The target was a bacterial DUF4258 domain-containing protein. Its binding site comprised a patch of β-strands and neighbouring loops, including a basic C-terminal tail, and the binder was a nanobody (VHH).

Target sequence: MIEKIRTAVSTGNIEWQKHALERMLERGISRKRVKNILLSGEIIDAYPGDKPYSSFLVYGQDDGDVIHVVAAYDDKSGTCFIITVYRPDLKYFESNLKTRRKK

Starting nanobody: QWQLVESGGGLVQAGGSLRLSCTASGRTIKDYDMGWYRQTAGNEREWVAFISSDDTTIYADSVKGRFTISRDNAKNTVYLQMNSLKPEDTAVYYCARRKAGDSYPDAEIYWGQGTPVTVSS

Co-folded model of the target and the binder:
Amino acid sequence: MIEKIRTAVSTGNIEWQKHALERMLERGISRKRVKNILLSGEIIDAYPGDKPYSSFLVYGQDDGDVIHVVAAYDDKSGTCFIITVYRPDLKYFESNLKTRRKK
Amino acid sequence: QWQLVESGGGLVQAGGSLRLSCTASGRTIKDYDMGWYRQTAGNEREWVAFISSDDTTIYADSVKGRFTISRDNAKNTVYLQMNSLKPEDTAVYYCARRKAGDSYPDAEIYWGQGTPVTVSS
Repeated sequence: MIEKIRTAVSTGNIEWQKHALERMLERGISRKRVKNILLSGEIIDAYPGDKPYSSFLVYGQDDGDVIHVVAAYDDKSGTCFIITVYRPDLKYFESNLKTRRKK
Repeated sequence: QWQLVESGGGLVQAGGSLRLSCTASGRTIKDYDMGWYRQTAGNEREWVAFISSDDTTIYADSVKGRFTISRDNAKNTVYLQMNSLKPEDTAVYYCARRKAGDSYPDAEIYWGQGTPVTVSS
């Protein structure tokens, strides 16, 4: 899956959801940084309940910042949809900002 | 008290099979996304497989085609059928519950205690 997402990013087959753009503006995260995370990052979680497409949580670092990107992928169009973008919170993630906390 | 109890772990030779079970008590799994994570010695927990409340399944690339997740809401149980096991599958396997539609940073995950799986070469 990560290779399909990277291909979509590299070929410009990206759709930026309104919610994602709003969060990126609020959080000061550029489209370039999101693309860098998708090109070099790894899938650390998945959301089969998301519609119309399952989505994936991508972890990555860009210029020392850890950023999480939630992306969906449409196999028919080869399009990657950016659902949301955030900096992970230690409330939900361990100090590596990659592993979800065990309660 | 809500509890997730895993079972079915153990020692198996490479190429073998195991079936893990995760039974919930206190609450039904009917409306929840359920899944499996694993943690190898000295590494972080990683996702393995998830099943949504409507039976949509998704797998990590490392297990796709070898592992099958399923659910039986009447038994309040989630299964992980693990076939063609490899030494790199050796880990503690954790059952996890997530609320359906809670996909993002605010989603809490409720964890089981874990069941160890050892795959010998």

All structures and changes in binding were computed, not measured. Residues are numbered sequentially along each chain, without an antibody scheme. Each mutant was made from, and compared with, the best design so far, termed the parent sequence.

In the starting model, the nanobody's framework and CDR2 covered target residues I43 to K51, while CDR3 reached from that stretch across to target Y86, Y92 and the tail.

## Mutant 1

What D33→H, S52→D and I58→F produced was weaker predicted binding. All three original residues lay against or near target P48, with binder I58 also touching target A46 and F56. The mutant could not be placed reliably; added bulk or charge around the proline may have been responsible.

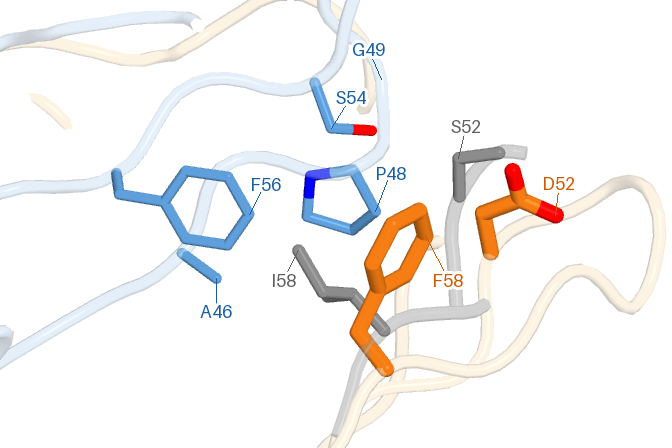
I58→F and S52→D near target A46, P48 and F56, with old side chains gray, new ones orange and target residues blue. Throughout, dashed lines are the polar contacts of just the one model drawn; some don't hold up in repeat predictions, and the text doesn't count them.

## Mutant 2

Predicted binding after A107→P improved greatly. In CDR3, alanine had only grazed target R100, whereas proline packed against it, and binder P105 gained a backbone hydrogen bond to the same arginine. Proline restricts the backbone and may have held the loop in a suitable shape, outweighing losses such as the salt bridge from binder E44 to target K98. This mutant became the parent sequence.

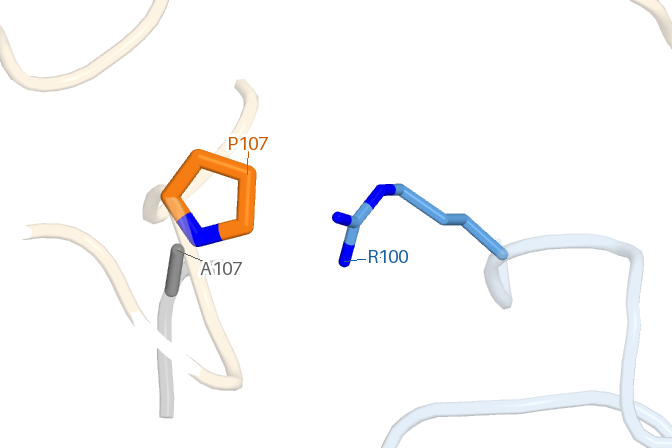
A107→P beside target R100.

## Mutant 3

Following R98→Y, the nanobody was predicted to bind far less tightly. The CDR3 arginine had formed a salt bridge with target D45 and a hydrogen bond to the backbone of target A46. Neutral tyrosine cannot supply that charge pairing, and no dependable binding pose emerged.

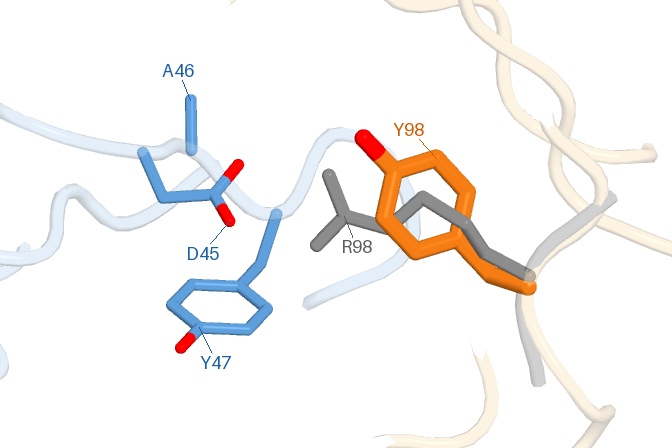
R98→Y laid onto the parent's pose, with target D45, A46 and Y47.

## Mutant 4

Together, I58→V and G101→H produced tighter predicted binding. In CDR2, the smaller valine kept isoleucine's contacts with target A46 and P48 and regained one with target F56, while binder T56 gained a hydrogen bond to target K51. In CDR3, glycine had skimmed target G49 and D50, and histidine made no lasting contact. The contacts suggested a better-seated CDR2, although neither mutation was tested alone. Both were carried forward.

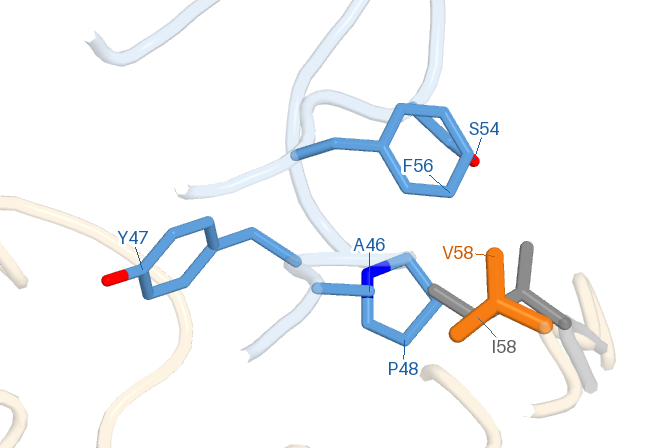
I58→V among target A46, P48 and F56.

## Mutant 5

Modelled binding after I51→L deteriorated. Both isomers at this CDR2 position only brushed target P48, so direct contact did not explain the result. Elsewhere, binder D33 lost its packing against target P48 and CDR3 contacts shifted, suggesting an indirect effect.

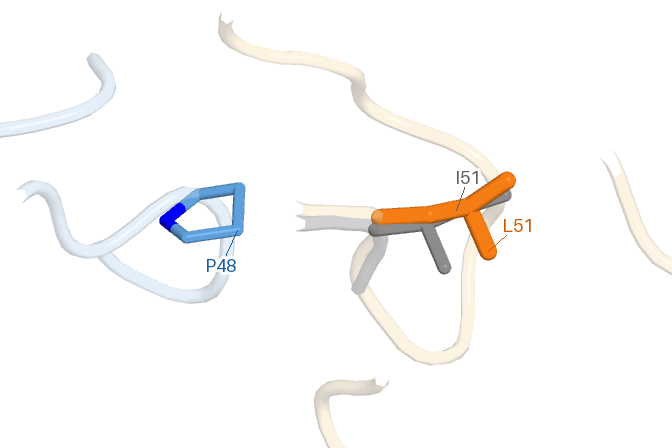
I51→L near target P48.

## Mutant 6

Following R98→P, the nanobody was expected to bind much more weakly, and its position on the target became uncertain. Proline could not reproduce arginine's bonds to target D45 and A46, and may also have distorted the base of CDR3.

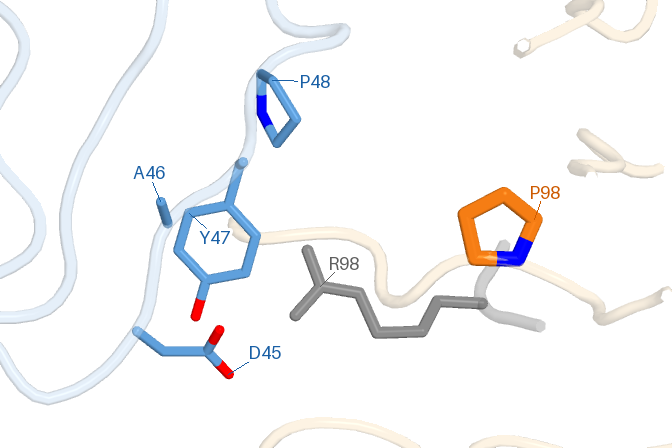
R98→P with target D45, A46, Y47 and P48.

## Mutant 7

What R98→W produced was a large loss of predicted binding, with no well-defined complex. Tryptophan is large and can donate a hydrogen bond, but those properties apparently could not replace arginine opposite the acidic target D45.

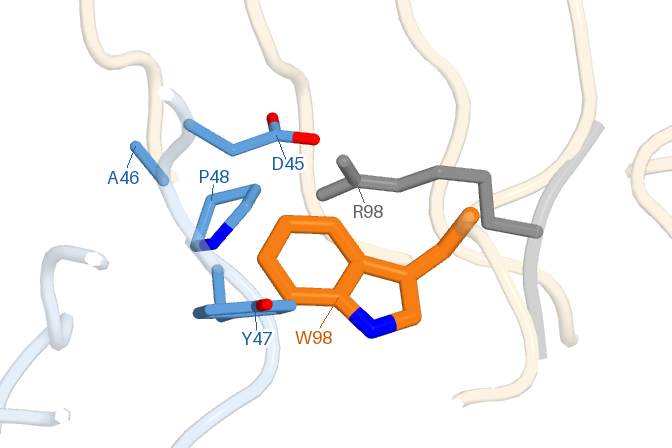
R98→W superimposed on the parent's pose, beside target D45 to P48.

## Mutant 8

Computed binding after S52→I and D106→L deteriorated sharply. Binder S52 in CDR2 had rested on target P48, and binder D106 in CDR3 on target Y92. Either larger, hydrophobic replacement might have fitted poorly, but the model gave no trustworthy pose in which to examine them.

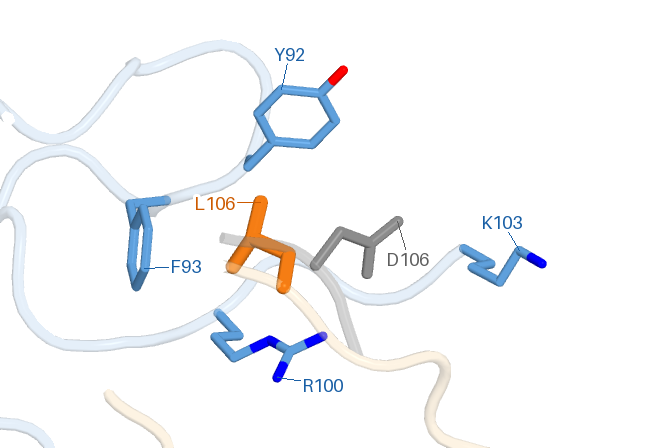
D106→L near target Y92, F93, R100 and K103.

## Mutant 9

Following D33→E, H101→G and P105→E, the nanobody was predicted to bind more tightly. In CDR3, E105 preserved proline's packing against target Y86 and Y92 and its backbone hydrogen bond to target R100. It also added a hydrogen bond to the backbone of target D89, a plausible source of the gain.

In CDR1, E33 touched target P48 and bonded to the backbone of target G49 as aspartate had, while neither residue at binder position 101 held a steady contact. All three mutations entered the parent sequence.

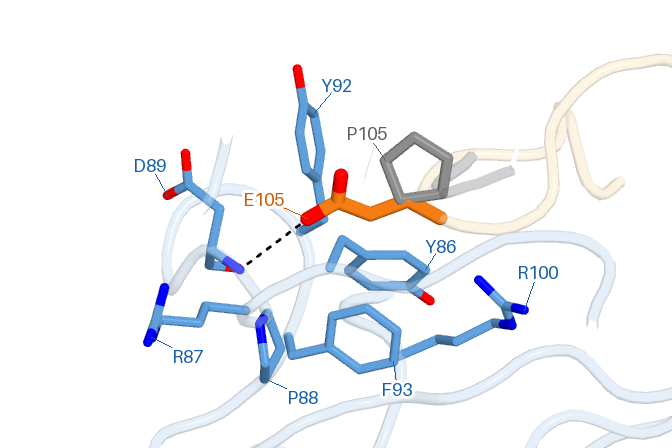
P105→E among target Y86, D89, Y92 and R100.

## Mutant 10

The reversion E105→P produced weaker predicted binding. Proline retained the contacts with target Y86 and R100 but lost those with target D89 and Y92, and binder D106 lost its salt bridge to target K103. This single mutation showed that glutamate was favored here, probably because its side chain can both lie against aromatic rings and accept a hydrogen bond.

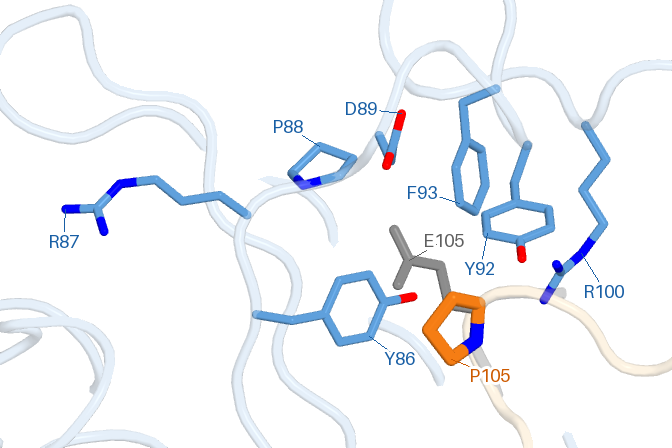
E105→P among target Y86, D89, Y92 and R100.

## Mutant 11

Predicted binding after E33→D and T56→I remained comparable. Both positions still contacted target P48, but their respective hydrogen bonds to target G49 and K51 disappeared, suggesting that these bonds contributed little. The parent sequence was retained.

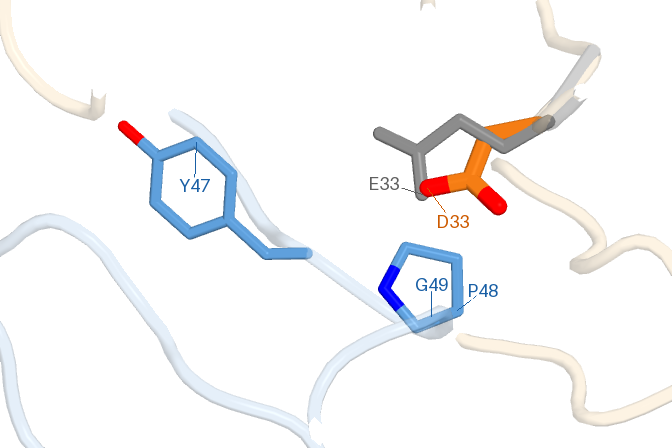
E33→D beside target Y47, P48 and G49.

## Mutant 12

Following E33→M and S103→V, the nanobody was expected to bind far less tightly. Methionine stayed against target P48 and exchanged the hydrogen bond to target G49 for packing against target Y47. In CDR3, serine had lightly touched target Y47, whereas valine found no stable partner. Binder W47 and T56 also lost hydrogen bonds, but these modest changes did not clearly explain so large a decline.

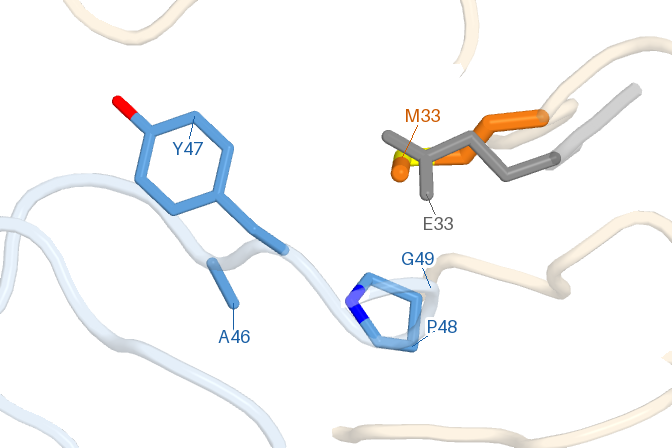
E33→M beside target A46 to G49.

## Mutant 13

What R98→K and S103→E produced was much weaker computed binding. Lysine kept arginine's bonds to target D45 and A46, while glutamate made no persistent contact. Lysine may have been a poorer geometric fit, or the new acid may have been unfavorable in CDR3; the pair of mutations left this unresolved.

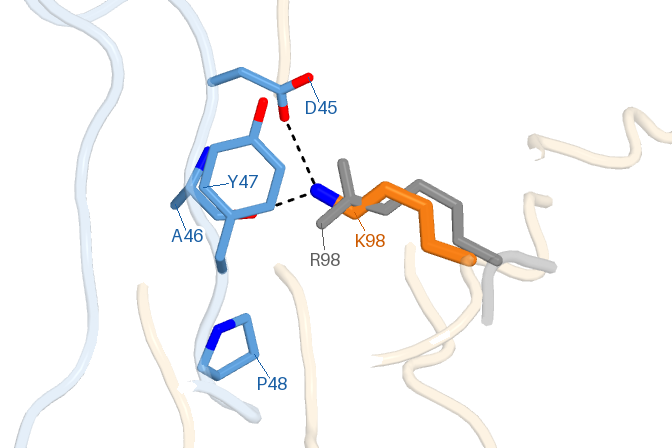
R98→K with target D45, A46, Y47 and P48.

## Mutant 14

Modelled binding after E33→D alone was essentially unchanged. The shorter acid still met target P48 but lost the hydrogen bond to target G49, and binder T56 lost its bond to target K51. Either acid therefore appeared adequate, and the parent sequence was kept.

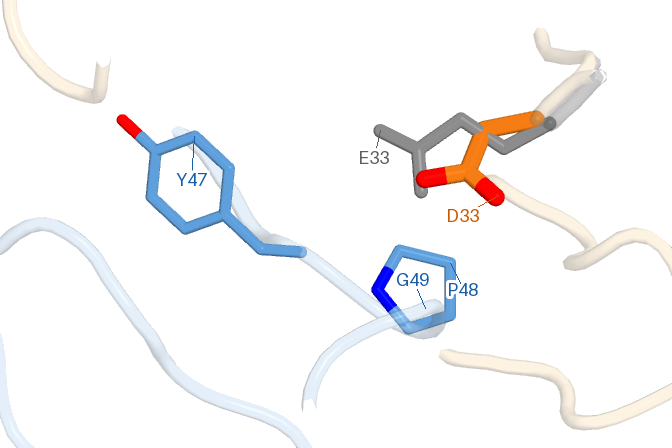
E33→D with target Y47, P48 and G49.

## Mutant 15

Following D54→S, V58→Y and R98→G, predicted binding fell steeply, and no reliable pose was found. The mutations removed the salt-bridge partners of target K51 and D45 and introduced a large ring where valine had fitted against target A46, P48 and F56. Given the single mutants at binder position 98, losing arginine may have been sufficient.

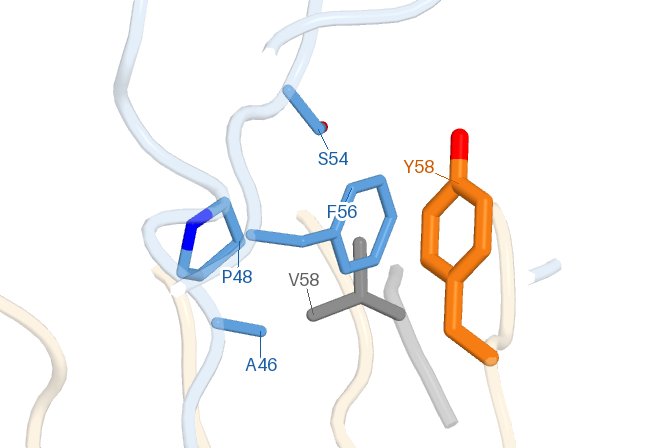
V58→Y among target A46, P48, S54 and F56.

## Mutant 16

Combining E105→P, D106→V and P107→I produced far weaker predicted binding. This CDR3 segment still packed against target Y86, Y92 and R100, and isoleucine additionally reached target Y47. However, the hydrogen bonds to target D89 and R100 and the salt bridge to target K103 were gone. Hydrophobic contact apparently could not compensate for the lost polar bonds or a change in loop shape.

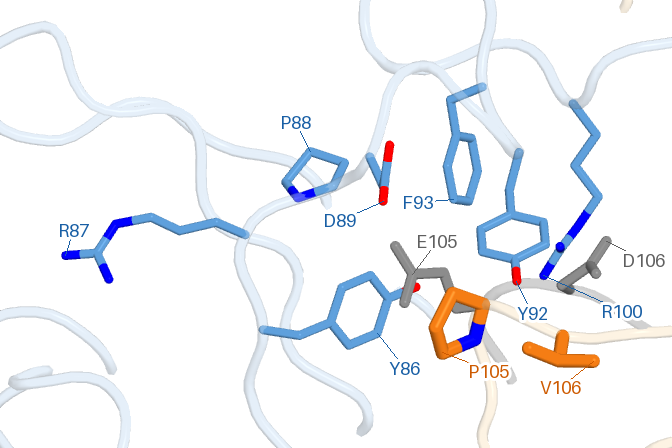
E105→P and D106→V near target Y86, D89, Y92 and R100.

## Mutant 17

Computed binding after A100→Q remained comparable. In CDR3, glutamine lay against target G49, which alanine had scarcely reached. The added contact brought no evident benefit, and the mutation was not retained.

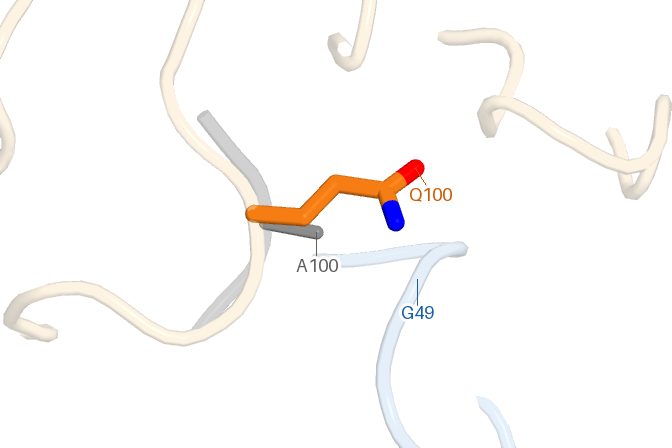
A100→Q beside target G49.

## Final design and target preferences

The best design was mutant 9, which differed from the start by D33→E, I58→V, P105→E and A107→P and was predicted to bind far more tightly.

Final nanobody: QWQLVESGGGLVQAGGSLRLSCTASGRTIKDYEMGWYRQTAGNEREWVAFISSDDTTVYADSVKGRFTISRDNAKNTVYLQMNSLKPEDTAVYYCARRKAGDSYEDPEIYWGQGTPVTVSS

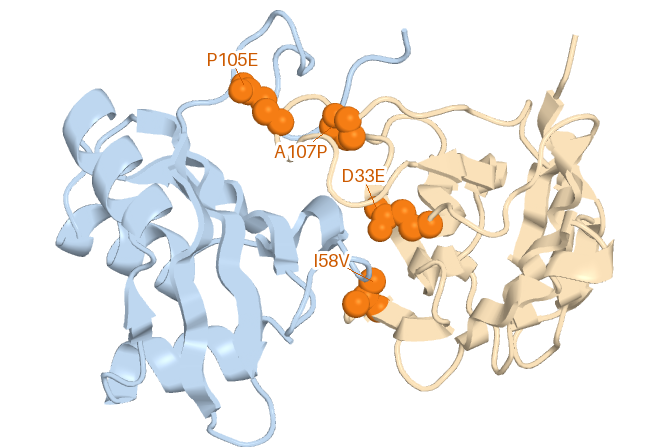
The final complex, with the target pale blue, the binder pale orange and side chains that differ from the start as orange spheres.

The predictions favored arginine at binder position 98, paired with target D45 and the backbone of target A46. Further along CDR3, they favored glutamate at 105, bonded to the backbone of target D89, and proline at 107, against target R100. The intervening binder D106 paired with target K103. Binder Y37, W47, Y104 and W111 supplied aromatic contacts throughout, but were never varied.

Around target P48, the preferred designs carried compact side chains, with serine at binder position 52, valine at 58 and either acid at 33. The predictions argued against replacing binder R98, restoring proline at 105 or placing leucine at 51. Aromatic residues at 58, hydrophobic residues at 106 and replacements of binder S52 or S103 also appeared best avoided, although that evidence came only from combined mutations.